Nanobody design against integration host factor subunit beta

The target was bacterial integration host factor subunit beta: MKKSQLIDQLVVEMEKMAIETNSKQKTEIARETVNLFFNSIKDAVGAGDRVEIRGFGSFSTKEYGKYVGRNPKTGEKVQVEPKKLPVFRPGRELREQVNENLDK

The starting nanobody, numbered sequentially like the target, was: QVQLQESGGGLVQAGGSLRLSCAASGQTFSILIMGWFRQAPGKEREFVALILRIDGSTYYADSVQGRFTISRDNAETTVYLQMNSLKPEDTAVYYCAALAIDLGTRSGISNYWGQGTQVTVSS

The two are predicted to dock like this:
């Protein structure tokens, strides 16, 4: 599912609810709201903060320090540089829901 | 899942004021839009007001513009509808609604409704 599909679906739901705005304004509202939602998660994770969404999971970062490894072909020591990775930890409800779709 | 609970309905004389509240609970982080709708006896449910969670922008039906104000608390989990200059025509059951991201569904967006609170404006 693409972000644009979420925006389109939000417009569909606004239309079903008969919200009194013109069609262009509904699209603008939907785009702005969906973009800000995902951008706020990206900004928080990028700043090293954790975002927890009850019933869904959490977004955070995991840091890996530098270490000395070995080239498996030559045996020479190599330095592996430190890095940060964004991580998502799914909650129980989402993990259970994924397994409900095993036959699909 | 999002749960919505309205409160603040009641009986008021024409020209009076009333404030409705709607408390959201559950997966409230996923809420994008909250709003108020109303349904008078024998009529279809109609839009009253909405507020965007992200920036607090508000939108109103023409019939209530200038008389009703939607707002939210600092935690953004409760919205209010301040109703001023009430008319008998405002008599209805008022419903709180939310539009939320629901990534566990095929559509990705869900709508949620409260049970409603009665507002009666006597002449």
């Amino acid at each position: 599912m693409k972000k644009s599909q979420l925006i389109d679906q939000l417009v569909v739901e606004m239309e079903k609810m008969a919200i009194e705005t013109n069609s262009k304004q509904k699209t603008e509202i939907a785009r702005e709201t969906v973009n800000l939602f995902f951008n706020s998660i990206k900004d928080a994770v990028g700043a090293g903060d954790r975002v927890e969404i009850r019933g869904f999971g959490s977004f955070s970062t995991k840091e890996y320090g530098k270490y000395v490894g070995r080239n498996p072909k030559t045996g020479e020591k190599v330095q592996v540089e430190p890095k940060k990775l964004p991580v998502f930890r799914p909650g129980r409800e989402l993990r259970e829901q994924v397994n409900e779709n095993l036959d699909k | 899942q999002v749960q919505l609970q309205e409160s603040g309905g009641g009986l008021v004389q024409a020209g009076g004021s009333l404030r409705l509240s709607c408390a959201a609970s559950g997966q409230t982080f996923s809420i994008l839009i909250m709003g108020w709708f109303r349904q008078a006896p024998g009529k279809e449910r109609e839009f009253v007001a909405l507020i965007l969670r992200i920036d607090g922008s508000t939108y109103y039906a023409d019939s209530v513009q200038g008389r009703f104000t939607i707002s939210r608390d600092n935690a953004e989990t409760t919205v209010y509808l301040q109703m001023n200059s009430l008319k008998p025509e405002d008599t209805a059951v008022y419903y709180c609604a939310a539009l939320a991201i629901d990534l566990g569904t095929r559509s990705g967006i869900s709508n949620y409704w409260g049970q409603g609170t009665q507002v009666t404006v006597s002449s």

All structures and outcomes described here were predicted by a model, and none was measured in an experiment.

The first variant had tyrosine in place of Leu103 and alanine in place of Ser107, both in CDR3. By the model, it was less likely to bind than the starting design. Leu103 had rested against the target's Phe56 and Ser107 against its Gln9. Neither new residue could be placed with confidence, so the contacts offered no explanation.

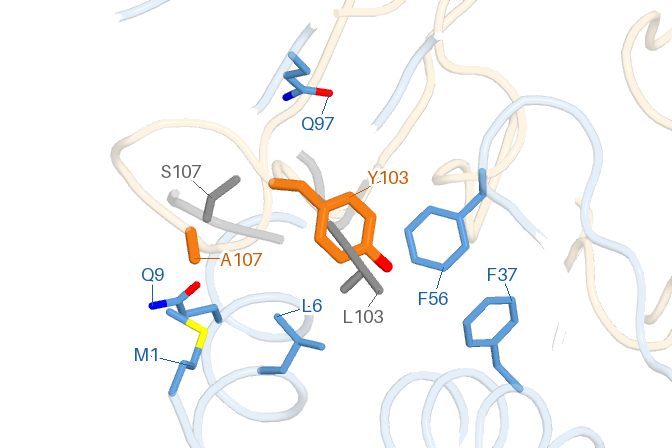
Tyrosine at 103 and alanine at 107 with the target's Gln9 and Phe56, showing old side chains in gray, new ones in orange and target residues in blue. Only one of the repeated predictions is pictured each time, with dashes for its possible hydrogen bonds; the discussion ignores those that don't recur across predictions.

Leucine in place of Phe29 in CDR1, with serine in place of Gly108 in CDR3, lowered the predicted chance of binding. Phe29 had lain on a hydrophobic patch formed by the target's Phe37, Ile41, Val51 and Ile53, whereas the smaller leucine only grazed Phe37 and Val51. Ser108 packed against the target's Met1, but the neighboring Ser107 lost its contact with Gln9. Poorer coverage of the patch was a plausible cause, though the mutations were not separated.

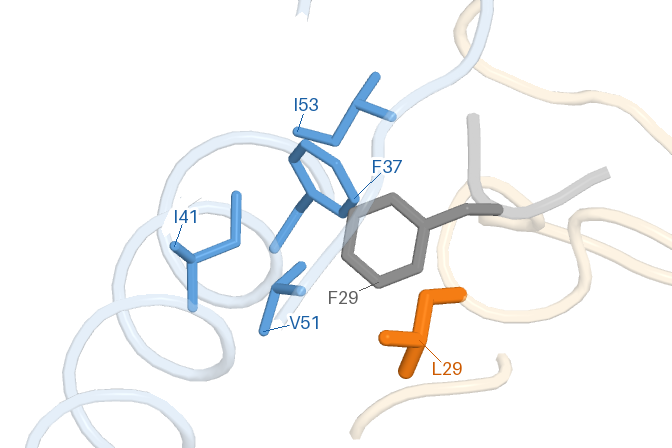
Leucine at 29 with the target's Phe37, Ile41, Val51 and Ile53.

With phenylalanine in place of Ile101 and tyrosine in place of Ile109, both in CDR3, the nanobody was about as likely to bind, by the model. Phe101 gave up isoleucine's packing against the target's Phe37 and Phe38 and merely brushed Leu6. Tyr109 kept the contacts with the target's helical Leu6, Gln9, Leu10 and Glu13, and added a hydrogen bond to the Leu6 backbone. A gain may have offset a loss, and the starting design remained the running best.

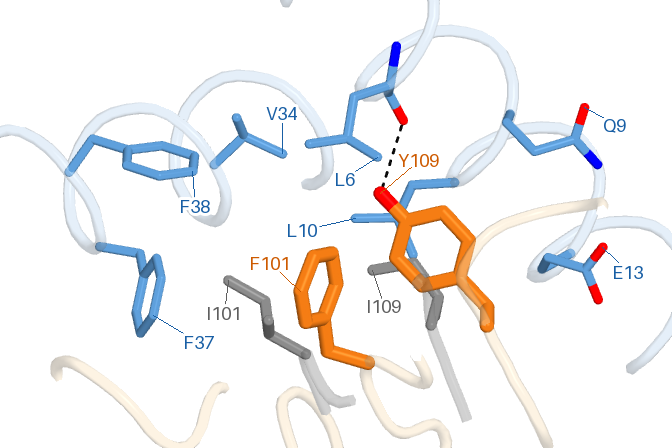
Phenylalanine at 101 and tyrosine at 109 with the target's Leu6, Gln9, Leu10, Glu13, Phe37 and Phe38.

Leucine in place of Ile101, on its own, left the modelled likelihood of binding essentially unchanged. The side chain traded the target's Phe38 for Leu6 while staying on Phe37. The two isomers seemed to suit this nonpolar surface about equally, and the mutation was not kept at this point.

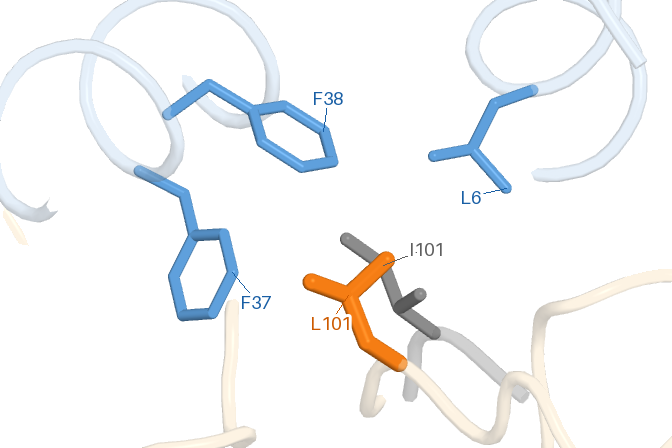
Leucine at 101 with the target's Leu6, Phe37 and Phe38.

The next variant combined aspartate in place of Phe29, tryptophan in place of Arg53 in CDR2, and leucine in place of Ile101. The model found it more likely to bind, and it became the running best. Asp29 left most of the hydrophobic patch but still touched the target's Ile53, and it formed a salt bridge and a backbone hydrogen bond with the target's loop residue Arg54. The binder's Thr28 also hydrogen-bonded to that arginine. Leu101 met the target's Leu6, Phe37 and Phe38, while binder position 53 had no lasting contact before or after. Since Leu101 alone had been neutral, the new charge pairing was the likeliest explanation, although an indirect effect of Trp53 remained possible.

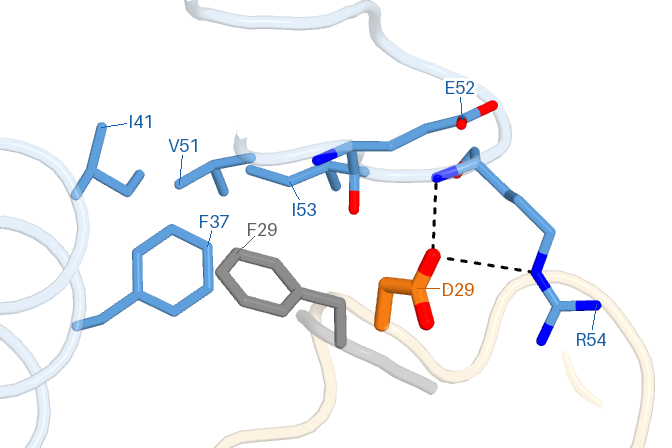
Aspartate at 29 with the target's Phe37, Val51, Ile53 and Arg54.

Glutamate in place of Tyr59 in CDR2 and aspartate in place of Leu101 gave a variant predicted to be less likely to bind. Tyr59 had packed on the target's Ile29. Glu59 kept that contact, reached Thr21 and Lys24 and hydrogen-bonded to Ser23, while the binder's Tyr60 and Gln65 bonded to Asn22 in the same target loop. Asp101, however, lost its hold on the target's Leu6, Phe37 and Phe38. A carboxylate is costly to bury against such residues, which probably outweighed the new polar contacts.

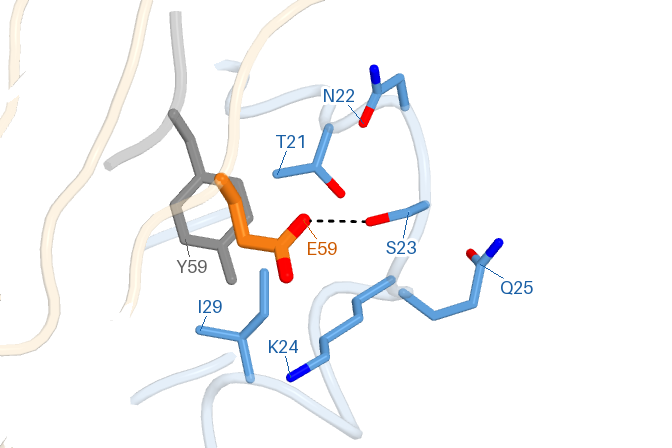
Glutamate at 59 with the target's Thr21, Ser23, Lys24 and Ile29.

Phenylalanine in place of Leu50 in CDR2, paired with methionine in place of Leu101, also reduced the chance of binding in the model. Phe50 added the target's Ile29 to the existing contact with Ile19, and Met101 touched the same residues as leucine had. Elsewhere, the binder's Ile33 came away from the target's Leu10, and its Leu103 from Leu6. The bulkier ring or the more flexible methionine may have disturbed nearby packing.

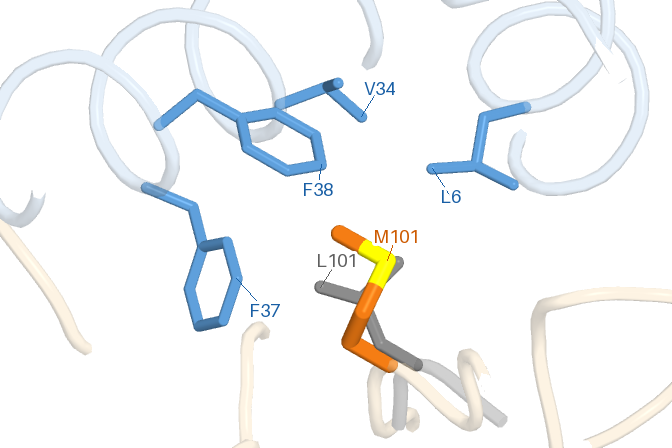
Methionine at 101 with the target's Leu6, Phe37 and Phe38.

A variant with valine in place of Ile33 in CDR1 and histidine in place of Arg106 in CDR3 was less likely to bind than the running best, by the model. Valine, one carbon shorter, no longer reached the target's Leu10 and only skimmed Thr33. Position 106 had little contact with the target's Met1 either way. The binder's Thr28 also lost its hydrogen bond, and Leu101 and Leu103 lost some packing. The shortened side chain at 33 was the more evident suspect.

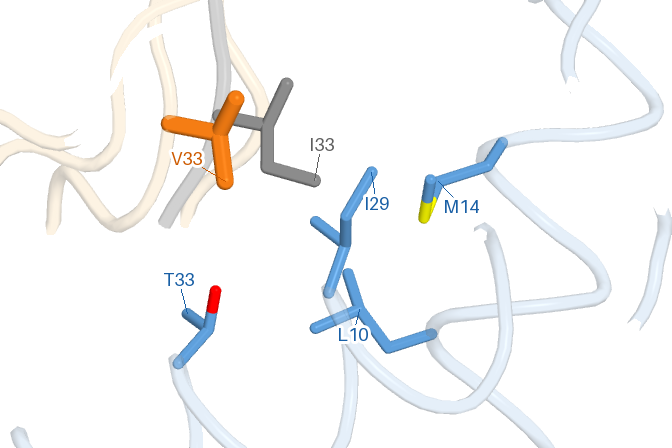
Valine at 33 with the target's Leu10 and Thr33.

Valine in place of Ile54 and alanine in place of Thr58, both in CDR2, raised the predicted likelihood of binding, and both were carried forward. Val54 sat against the target's Leu36 and Phe37 just as isoleucine had, and position 58 made no steady contact in either form. The binder's Phe47 gained the target's Thr21, and Tyr59 gained Thr21 and Lys24, although the Thr28 hydrogen bond and the contact between Leu101 and the target's Phe38 were lost. The smaller side chains may have let CDR2 settle closer to the target's loop.

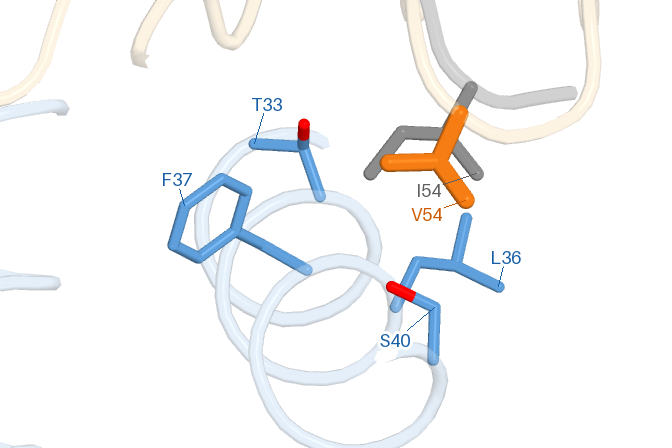
Valine at 54 with the target's Leu36 and Phe37.

Phenylalanine in place of Asp29, together with serine in place of Ile109, made the design far less likely to bind, by the model. The restored Phe29 packed on the target's Ile53 and Arg54 but could not make aspartate's hydrogen bond to the Arg54 backbone. Ser109 scarcely touched the helix where isoleucine had covered the target's Leu6, Gln9, Leu10 and Glu13. With a polar anchor and a hydrophobic one removed at once, the drop could not be assigned to either.

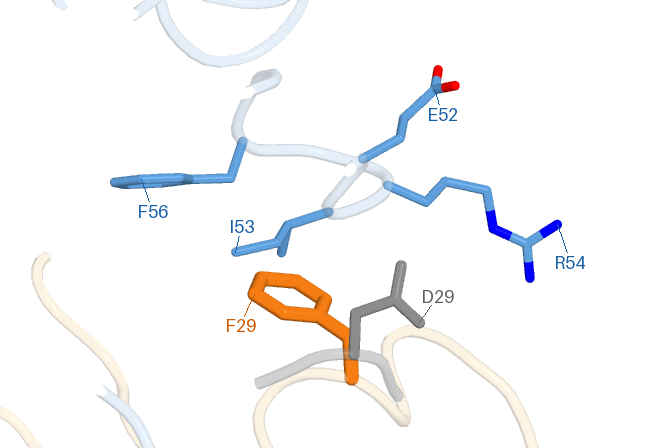
Phenylalanine at 29 with the target's Ile53 and Arg54.

Glutamine in place of Leu103 and leucine in place of Ile109 sharply cut the modelled chance of binding. Gln103 stayed on the target's Phe56 and added a hydrogen bond to the Gly55 backbone. Leu109 kept the target's Gln9, Leu10 and Glu13 but missed Leu6, and the binder's Ile33 lost its packing on Leu10 and Thr33. These modest shifts did not fully explain so large a fall. Side-chain shape may have mattered at 109, or a polar amide may have suited the Phe56 surface poorly.

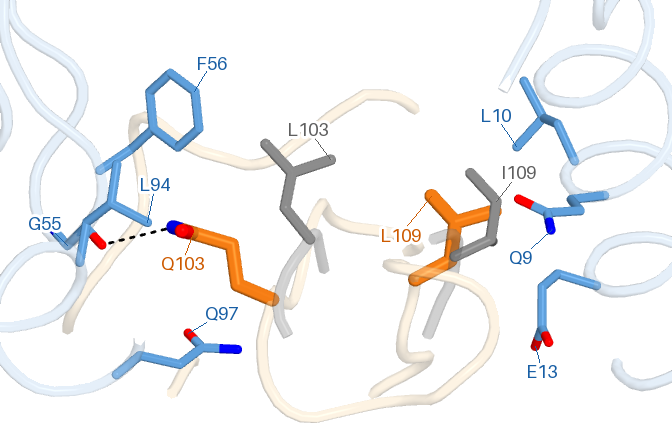
Glutamine at 103 and leucine at 109 with the target's Gln9, Leu10, Glu13, Gly55 and Phe56.

Glycine in place of Asp55 in CDR2 made no real difference to how likely binding was in the model. It removed a negative charge close to the target's Glu32, and the binder's Ser57 formed a hydrogen bond to that glutamate. It also gave up aspartate's packing on the target's Leu36. These effects may have cancelled, and Asp55 stayed.

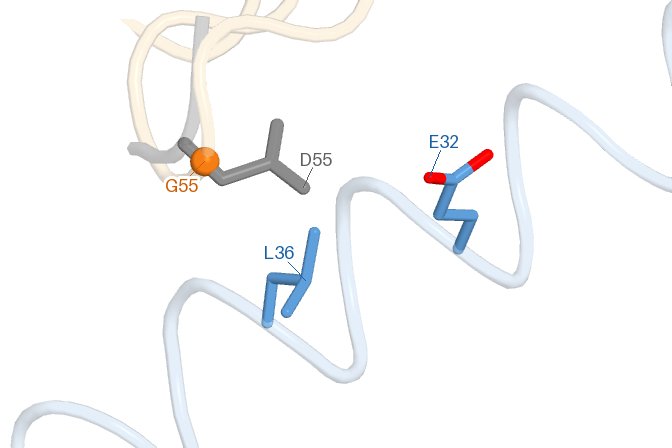
Glycine at 55 with the target's Glu32 and Leu36.

With isoleucine in place of Val54 and asparagine in place of Ile109, the model rated the nanobody much less likely to bind. Ile54 kept the contacts with the target's Leu36 and Phe37, but the polar Asn109 made no stable contact at all. The binder's Arg106 gained a salt bridge with the target's Glu100, while Asp29 lost its packing on Ile53 and its bond to the Arg54 backbone. Because Ile54 had been present in earlier running bests, the loss of packing at 109 was probably the larger problem.

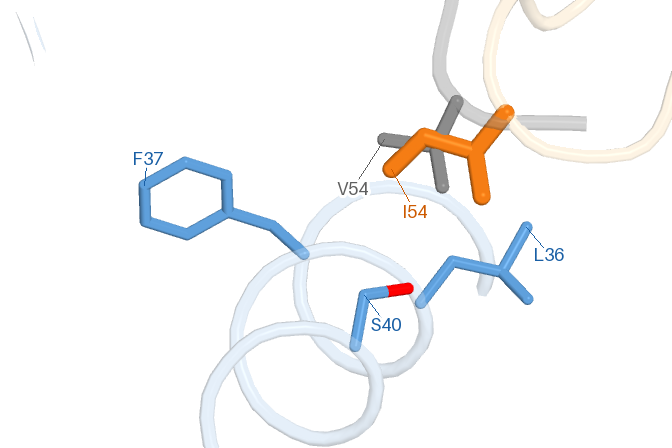
Isoleucine at 54 with the target's Leu36 and Phe37.

Threonine in place of Ser107 left the design about as likely to bind as before, by the model. Both small hydroxyl side chains lay against the target's Gln9, and the extra methyl group found no new partner. The running best was unchanged.

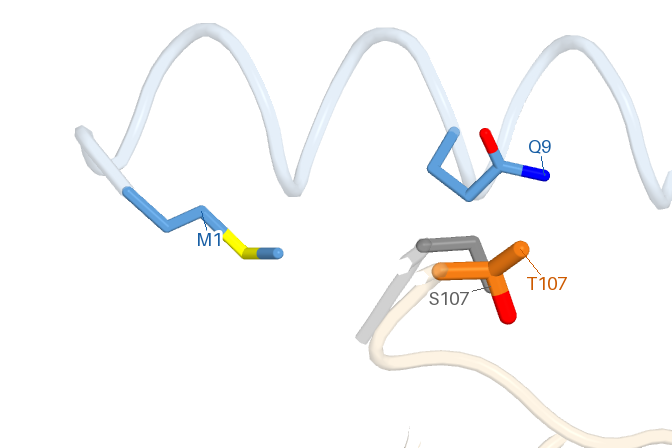
Threonine at 107 with the target's Met1 and Gln9.

Valine in place of Ala100 in CDR3 made binding more likely in the prediction and was kept. Neither residue had a steady contact with the target, and the only new packing was between the binder's Ser30 and the target's Phe37. The benefit was presumably indirect, perhaps because the branched side chain steadied the binder's loops.

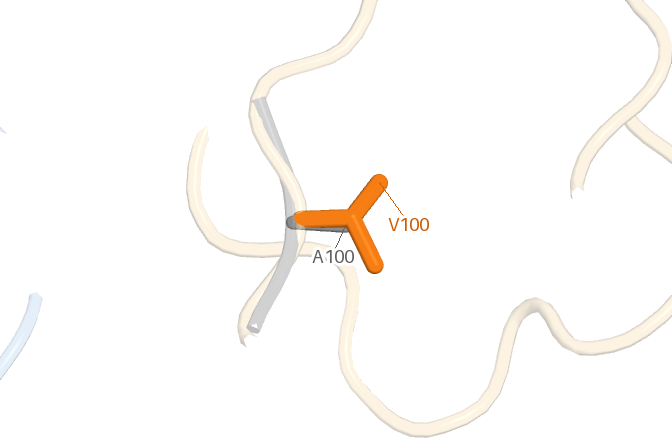
Valine at 100, with no target residue near enough to be drawn.

Isoleucine in place of Leu52 in CDR2 and isoleucine in place of Ser107 produced a variant that was more likely to bind, by the model, and it became the running best. Ile52 added the target's Ile29 to leucine's contacts with Glu32 and Thr33. Ile107 left the target's Gln9 for the nonpolar Met1. The binder's Leu99 also gained the target's Glu13, and Leu103 gained Ile53, while its Gln27 and Leu32 lost hydrogen bonds. Broader hydrophobic packing plausibly explained the gain, though neither mutation was tested alone.

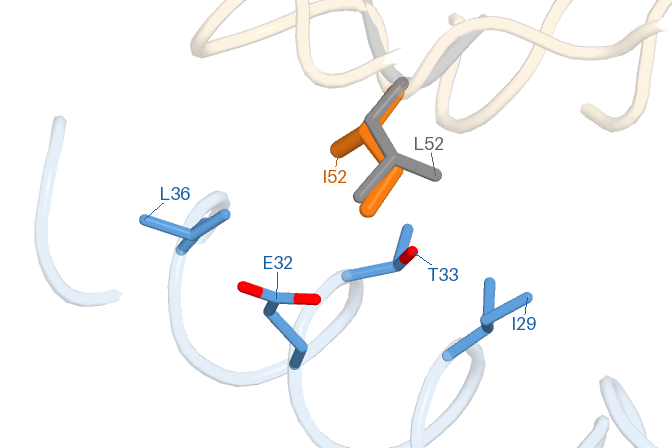
Isoleucine at 52 with the target's Ile29, Glu32 and Thr33.

Isoleucine in place of Leu101 and serine in place of Ile109 left the nanobody far less likely to bind in the model. Ile101 held the target's Phe37 but lost Leu6, and Ser109 retained only a faint contact with Glu13. The binder's Ser30, Ile33 and Val54 lost packing too. As isoleucine and leucine had earlier been interchangeable at 101, the serine was the probable cause.

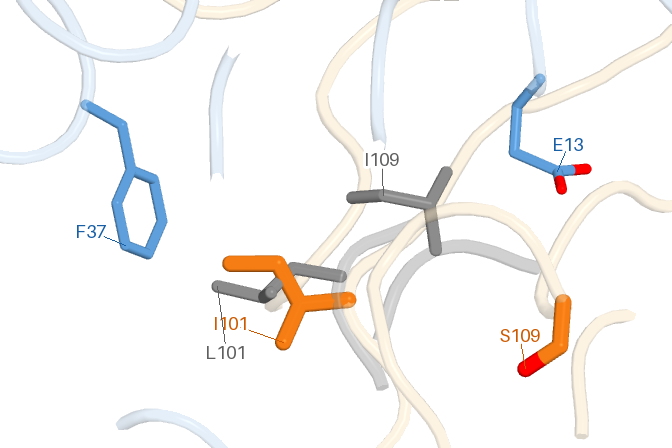
Isoleucine at 101 and serine at 109 with the target's Glu13 and Phe37, with the old binder laid onto the new pose.

The best design overall carried Asp29, Ile52, Trp53, Val54, Ala58, Val100, Leu101 and Ile107. By the model, it was far more likely to bind than the starting nanobody, and its interface was predicted with confidence.

Its sequence was: QVQLQESGGGLVQAGGSLRLSCAASGQTDSILIMGWFRQAPGKEREFVALIIWVDGSAYYADSVQGRFTISRDNAETTVYLQMNSLKPEDTAVYYCAALVLDLGTRIGISNYWGQGTQVTVSS

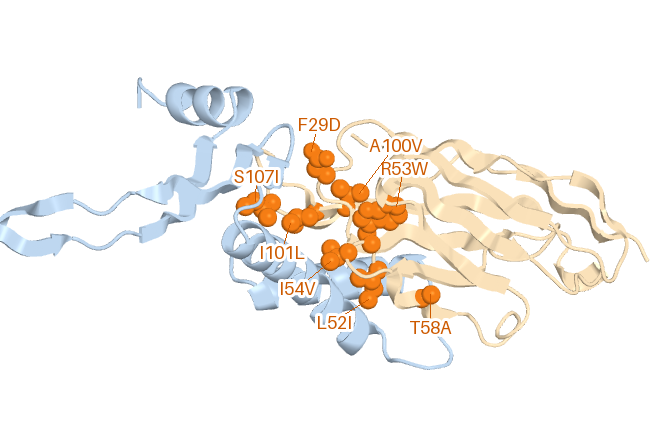
The whole final complex, with the target in pale blue, the binder in pale orange and side chains that differ from the start as orange spheres.

The predictions favored a largely hydrophobic grip on the target's helices. The binder's Ile109 covered the target's Leu6, Gln9, Leu10 and Glu13, supported by Ile33 and Leu99 on Leu10. Leucine or isoleucine at 101 met the target's Phe37, and Leu103 met its Ile53 and Phe56. In CDR2, the branched Ile52 and Val54 lay along the helix running from the target's Ile29 to Phe37, while the framework residues Phe37, Phe47 and Trp113 covered the target's stretch from Met17 to Thr21. Polar groups were favored where they had a partner, as with Asp29 at the target's Arg54 and Asn111 at its Glu13. Valine at 100 helped without a steady contact of its own.

The clearest thing to avoid was a small polar residue at 109. Leucine there also accompanied a large predicted loss, and only the tyrosine variant held level. Aspartate or methionine at 101, tyrosine or glutamine at 103, leucine at 29, valine at 33 and phenylalanine at 50 all appeared in variants predicted to be less likely to bind, though always alongside another mutation. Across these variants, the predictions did not reward extra hydrogen bonds when the hydrophobic packing of CDR3 was given up.